Q: How can a nanobody grip a largely helical surface where nonpolar side chains lie among acids and lysines? The target is a YCII-related domain-containing protein from Peribacillus cavernae.

Target sequence: MFKAGFYENRVIIHPKNVAAYHCELSVGAFQNKKGVVISLRYVVLLNKTSKETPEDITVAHGHYLKDMHEGKKVVYSGPLEKIGGMVVYDANSKEEARKLVELDPFVSGNYREYEIYEWKQTIGL

Starting nanobody: QVQLQESGGGLVQAGGSLRLSCAASGRPVRLMTMGWYRQAPGKERELVATIFSSGVKGYADSVRGRFTIARDNAKNTVYLQMNSLNPEDTAVYYCNAFEIRPLSGDFDLYWGQGTQVTVSS

Predicted complex (target, then binder):
């Protein structure tokens, strides 16, 4: 089970516009009783380049991820077969997510390129 | 709330040395991830060196073995010692600091104004 457990800890919040729509998307949610807060996540692909990643940068990347995870900005992270890696951010906007990504030593050192996608999580909330 | 002030830039001949300083106010440097970045004209900003609150350090390939990042908690200052400078090191150097507060999850990111380093051949 991925780290969707934070939604399991939350009561269903009565609607704003998004919560009413979420009831239509979510199995078992009730649109007329209460809303559900949809957590917007940003999936980042850290694509390998031809540039070899030095050991100290790899260690620094690990510390970056640890700090971001403890601060609840990174929800999931891991290797992505053949591509490089994937990091899932919990951020208030794509702009915030981009600022966070660009602090990753893999990115700021130009060892990896990134793609960033908004992910509207519907199951596992 | 955090202010970062770089100093120590200037003109130096190839092979020479400079030490950059980044004095922080408003927050102890030991609690933040500190870094040096540089941007040459027409190029994207790139990481030069970083130091985490744990003391873990990382360096760009182009500076490894020549540059050293260090933190002085008593002076609330981070340094970049730059040795064996070459013309490709010419850039504006920026100090950076960031922190994610454990309780609130607030993300704080600060940049200095930059200091010019010019290495003549």
């Amino acid at each position: 089970m991925f780290k969707a457990g934070f939604y399991e800890n939350r009561v269903i919040i009565h609607p704003k516009n998004v919560a009413a729509y979420h009831c239509e998307l979510s199995v078992g949610a009730f649109q007329n009783k209460k809303g559900v807060v949809i957590s917007l996540r940003y999936v980042v692909l850290l694509n390998k380049t031809s540039k070899e990643t030095p050991e100290d940068i790899t260690v620094a990347h690990g510390h970056y991820l640890k700090d971001m995870h403890e601060g609840k900005k990174v929800v999931y992270s891991g290797p992505l077969e053949k591509i490089g890696g994937m990091v899932v951010y919990d951020a208030n906007s794509k702009e915030e997510a981009r600022k966070l990504v660009e602090l990753d030593p893999f990115v700021s050192g130009n060892y990896r390129e990134y793609e960033i996608y908004e992910w509207k999580q519907t199951i596992g909330l | 709330q955090v202010q970062l002030q770089e100093s120590g830039g200037g003109l130096v001949q190839a092979g020479g040395s400079l030490r950059l300083s980044c004095a922080a106010s408003g927050r102890p440097v030991r609690l933040m991830t500190m870094g040096w970045y540089r941007q040459a004209p027409g190029k994207e900003r790139e990481l030069v060196a970083t130091i985490f609150s744990s003391g873990v350090k990382g360096y760009a390939d182009s500076v490894r073995g020549r540059f050293t990042i260090a933190r002085d908690n008593a002076k609330n200052t981070v340094y970049l010692q730059m040795n064996s400078l070459n013309p490709e090191d010419t850039a504006v150097y920026y100090c950076n600091a960031f922190e994610i507060r454990p309780l609130s999850g607030d993300f704080d990111l600060y940049w200095g104004q930059g200091t010019q380093v010019t290495v003549s051949s």

A: It has to cover the nonpolar patches while accommodating their charged neighbours. Initially, CDR2 sits near target H63, CDR3 covers target M68 and L103, and the framework reaches target D56, S108 and Y111. Numbering is sequential along each chain. Every structure and binding effect here is computed, not measured.

Q: How does a variant fare with F to T at position 52, S to A at 54, G to W at 58 and F to I at 107?

A: Far worse, by prediction. Binder F52 originally rests against target A60, H63 and Y64, and binder F107 against target L100 and L103. Losing both rings may matter, but the variant has no reliable pose, and no single swap can be blamed.

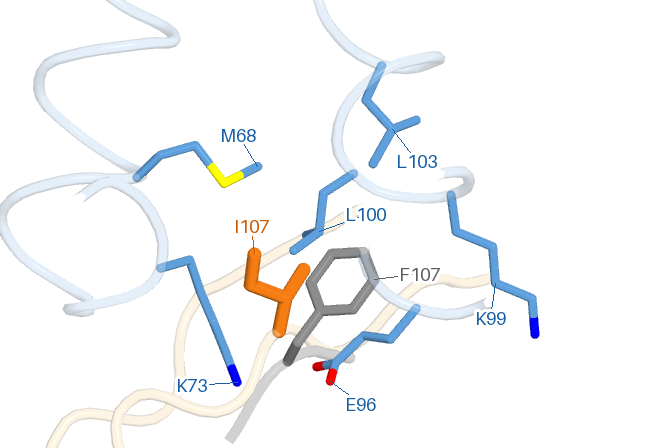
F to I at position 107, overlaid on the earlier pose, with the old side chain gray, the new orange, and target residues including L100 and L103 blue. In every panel, a dashed line is a polar contact in that particular model; the text counts only contacts that most of the models share.

Q: Could F to I at position 52 alone boost binding?

A: No, predicted binding falls. The new contacts are uncertain, but isoleucine probably cannot cover the patch as the flat ring does.

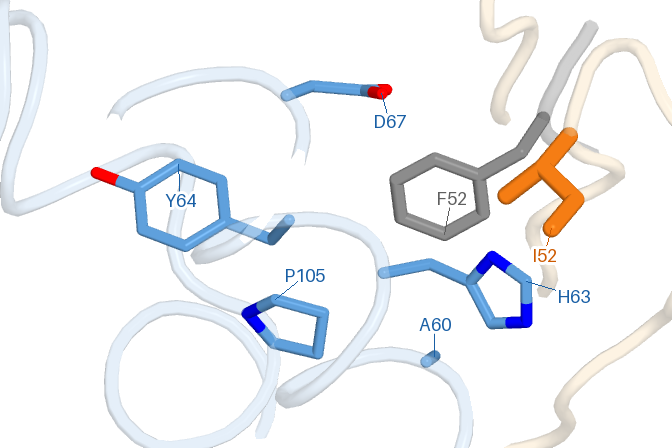
F to I at position 52, near target A60, H63 and Y64.

Q: Does the binder attach better with S to Q at position 54, F to L at 98, G to N at 105 and F to V at 107?

A: No, it is expected to attach far less well, and cannot be placed confidently. Serine's hydrogen bond to target H63 goes, as do two rings touching target L103, though these effects cannot be separated.

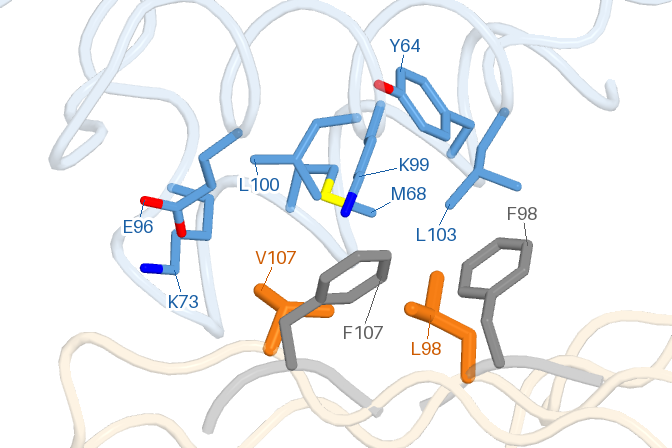
F to V at position 107 and F to L at 98, near target M68, L100 and L103.

Q: What does F to L at position 52 do to affinity?

A: Predicted affinity decreases, with no dependable pose. Leucine and isoleucine both fall short, suggesting that hydrophobicity alone is not enough here.

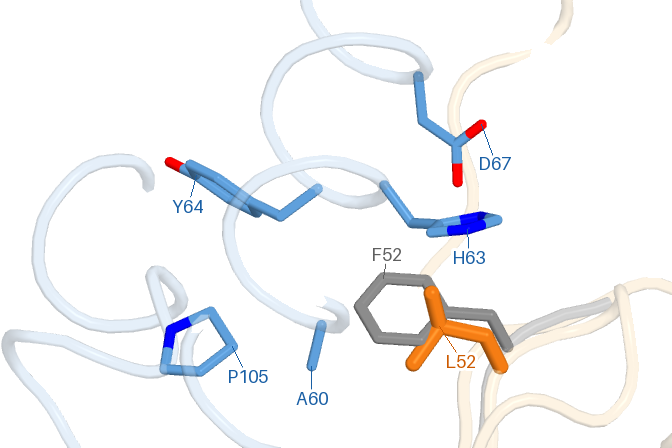
F to L at position 52, beside target A60, H63 and Y64.

Q: Up, down or flat: binding after F to I at position 98?

A: Sharply down, as modelled. The phenylalanine lies against target M68 and L103. A shorter, branched side chain may not reach across them, though its placement is unresolved.

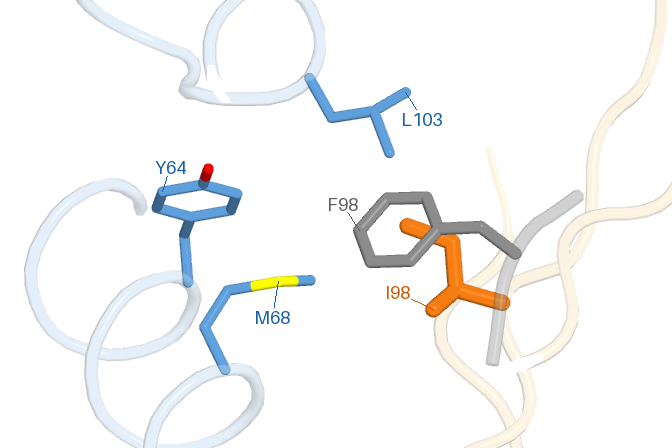
F to I at position 98, near target Y64, M68 and L103.

Q: Is G to Y at position 105 an improvement?

A: No, a large predicted regression. This CDR3 glycine only grazes target G71 and K73. The variant has no trustworthy pose, but the loop may need glycine's small size or backbone freedom.

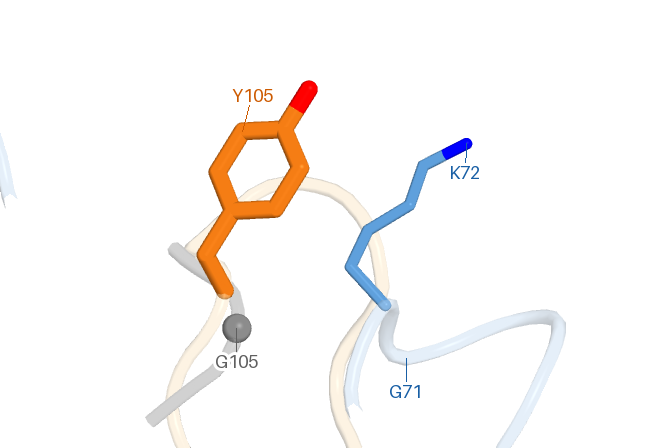
G to Y at position 105, beside target G71 and K72.

Q: How does S to E at position 54 fare against the still unchanged parent sequence?

A: It is predicted to fare better, and becomes the parent sequence. Glutamate keeps the hydrogen bond to target H63 and also lies against that residue, which may outweigh repulsion from nearby target D67. Framework contacts also shift: binder D61 loses some contact with target Y111 and replaces binder R64 against target P54.

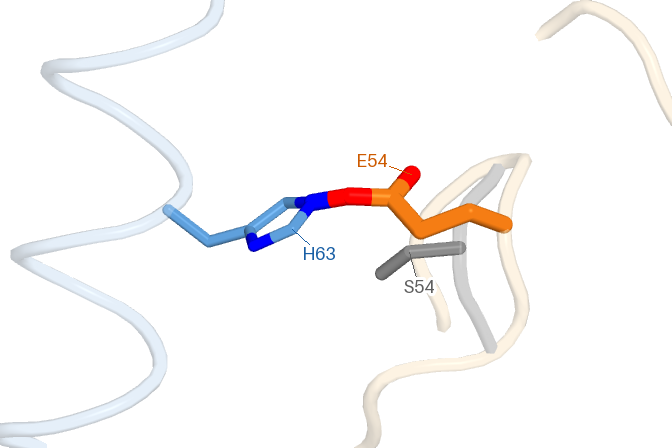
S to E at position 54, beside target H63.

Q: Could G to S at position 105 strengthen binding?

A: No, computed binding drops steeply. In the parent sequence, glycine now makes a backbone hydrogen bond to target K73. Serine keeps it and adds one to target N92, while framework contacts rearrange. That hardly explains the loss; perhaps the loop's shape favors glycine.

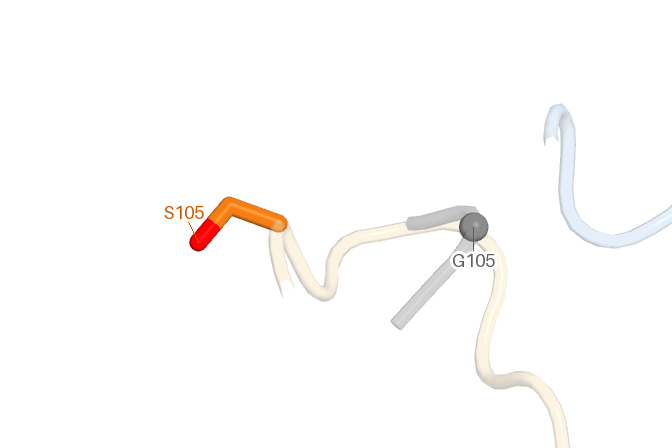
G to S at position 105, with the old binder overlaid on the new pose.

Q: Does the binder attach better after F to Y at position 98?

A: Yes, according to the prediction, and the swap is kept. Tyrosine touches target M68 and L103 just as phenylalanine does. Its hydroxyl may suit a partly exposed spot, but no new contact accounts for the gain.

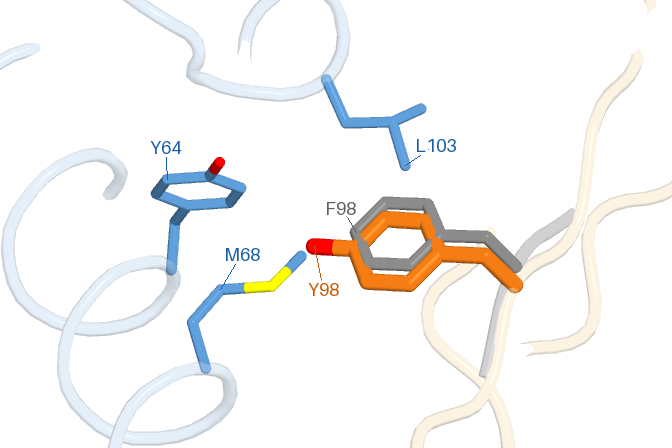
F to Y at position 98, near target Y64, M68 and L103.

Q: Evaluate G to A at position 58, I to V at 100, P to R at 102 and S to T at 104.

A: Modelled affinity increases, and all four enter the parent sequence. Alanine settles against target D56 and I57, where glycine offers little. Valine retains contact with target M68, G71 and K73. Arginine leans on the acidic target E70, which proline only brushes, and position 104 still has no steady partner. Framework contacts shift too, so no one swap earns the credit.

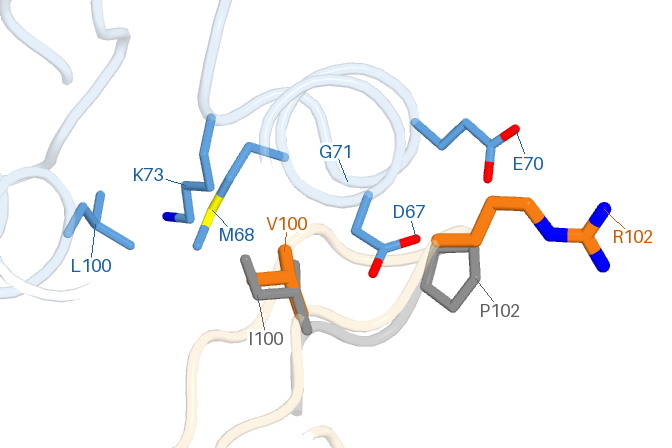
I to V at position 100 and P to R at 102, near target M68, E70, G71 and K73.

Q: Up, down or flat after R to D at position 101?

A: Flat, by prediction, so arginine stays. Either residue merely skims target G71, which may be why reversing the charge matters little.

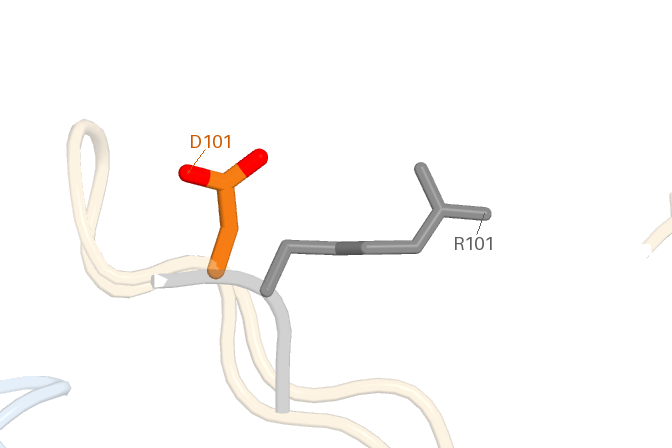
R to D at binder position 101.

Q: Is it an improvement to combine F to W at position 52, E to W at 54, V to T at 56 and N to L at 96?

A: No, a major computed regression. Binder W52 touches target A60 and P105, giving up target H63 and Y64. Binder W54 and T56 both hydrogen-bond to target H63, while position 96 remains marginal. Binder L47 loses its backbone bond to target S108, and binder A58 leaves target D56 and I57. The bulkier rings may pry neighbouring contacts apart.

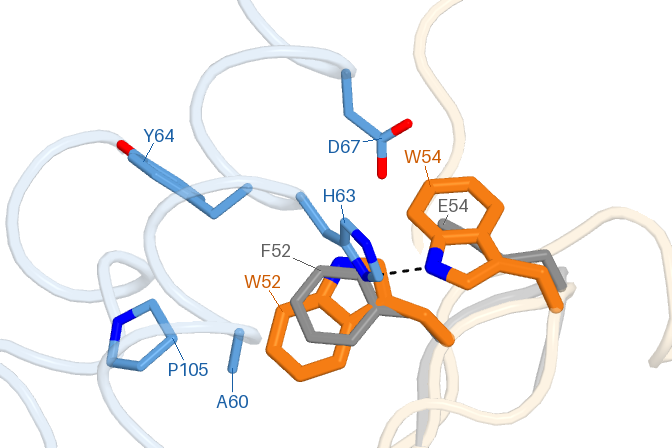
F to W at position 52 and E to W at 54, near target A60, H63, D67 and P105.

Q: How does a variant fare with K to N at position 57, Y to P at 59, Y to F at 98 and G to R at 105?

A: Far worse in the prediction. Proline, which has no amide hydrogen, loses the backbone bond to target D56. Arginine adds contact with target F30 and K72 but brings its positive charge close to that lysine. Positions 57 and 98 touch the same residues as before, although the latter undoes an earlier gain. Several swaps could contribute.

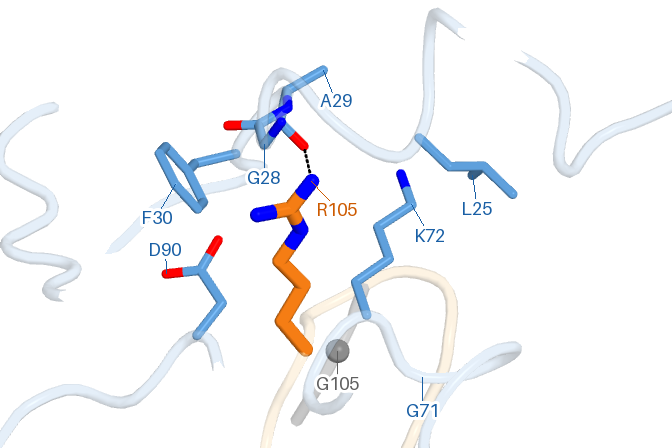
G to R at position 105, near target F30 and K72, with the old binder overlaid on the new pose.

Q: Could T to V at position 33 boost binding?

A: No, binding is expected to stay level, and threonine remains. Both side chains make only glancing contact from CDR1 to target D67.

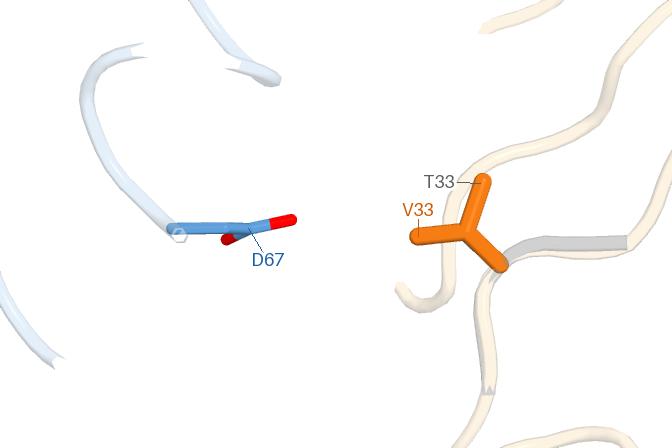
T to V at position 33, beside target D67.

Q: Does the binder attach better after D to L at position 108?

A: No, less well, as computed. Neither residue holds a steady target contact. The pose shifts, with binder T33 bonding to target D67 and binder F107 reaching target M68, but those gains leave the decline unexplained.

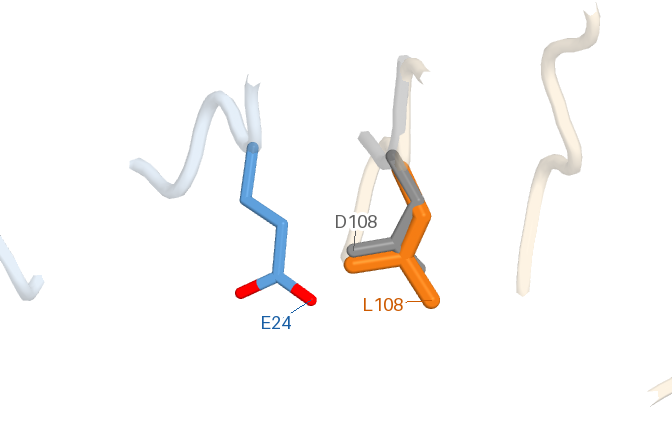
D to L at position 108, near target E24, with the old binder overlaid on the new pose.

Q: What effect does D to E at position 106 have?

A: None discernible on predicted affinity, so the parent sequence stands. The charge is conserved, and neither acid consistently meets the target.

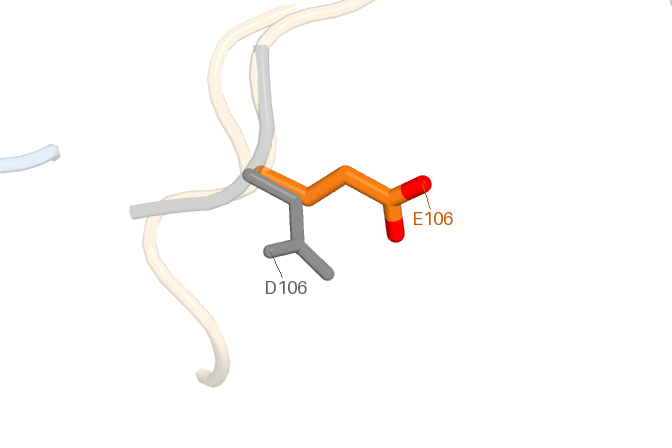
D to E at binder position 106.

Q: Up, down or flat after E to R at position 99?

A: Modelled binding is flat, and the swap is not kept. With either charge, this position lacks a lasting target contact.

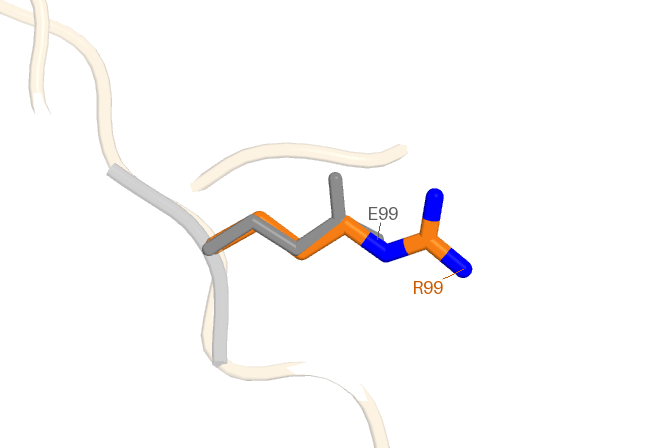
E to R at binder position 99.

Q: Does binding improve with F to N at position 52, A to M at 58, V to H at 100 and F to W at 107?

A: No, it is predicted to regress badly, and no reliable pose emerges. Positions 52 and 100 trade nonpolar packing groups for polar ones. Extra bulk arrives at 58 and at 107, where phenylalanine already fits against target E96, K99, L100 and L103. Any of these might hurt.

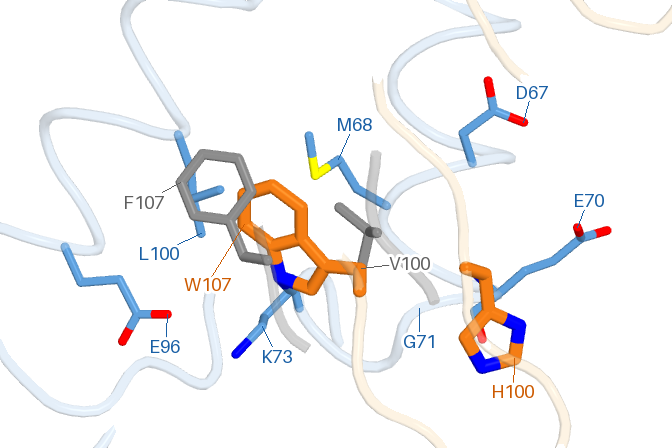
F to W at position 107 and V to H at 100, near target M68, K73, E96 and L100.

Q: Which design is best overall?

A: The one carrying S to E at position 54, G to A at 58, F to Y at 98, I to V at 100, P to R at 102 and S to T at 104. Its predicted binding is far better than the starting nanobody's, and its interface is modelled with confidence.

Final sequence: QVQLQESGGGLVQAGGSLRLSCAASGRPVRLMTMGWYRQAPGKERELVATIFSEGVKAYADSVRGRFTIARDNAKNTVYLQMNSLNPEDTAVYYCNAYEVRRLTGDFDLYWGQGTQVTVSS

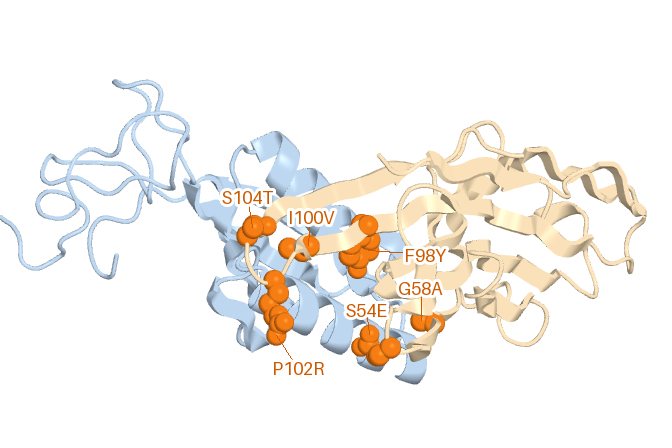
The final complex, with the target pale blue, the binder pale orange and changed side chains as orange spheres.

Q: What does this target want from a binder?

A: The predictions favor aromatic rings on its helices: phenylalanine at 52 against target A60, H63 and Y64, and tyrosine at 98 against target M68 and L103. Binder F107 covers target L100 and L103, though it is never swapped alone. They also favor glutamate at 54 beside target H63, glycine at 105 and, as a group, binder A58, V100, R102 and T104.

Polar links flank this core: backbone bonds from binder L47 to target S108 and binder Y59 to target D56, a hydrogen bond from binder D61 to target Y111, and a salt bridge from binder R64 to target D56.

The predictions argue against aliphatic replacements at 52 or 98, a side chain at 105, leucine at 108 and, more tentatively, extra bulk in CDR2 or proline at 59. The swaps tried at 33, 99, 101 and 106 make little computed difference.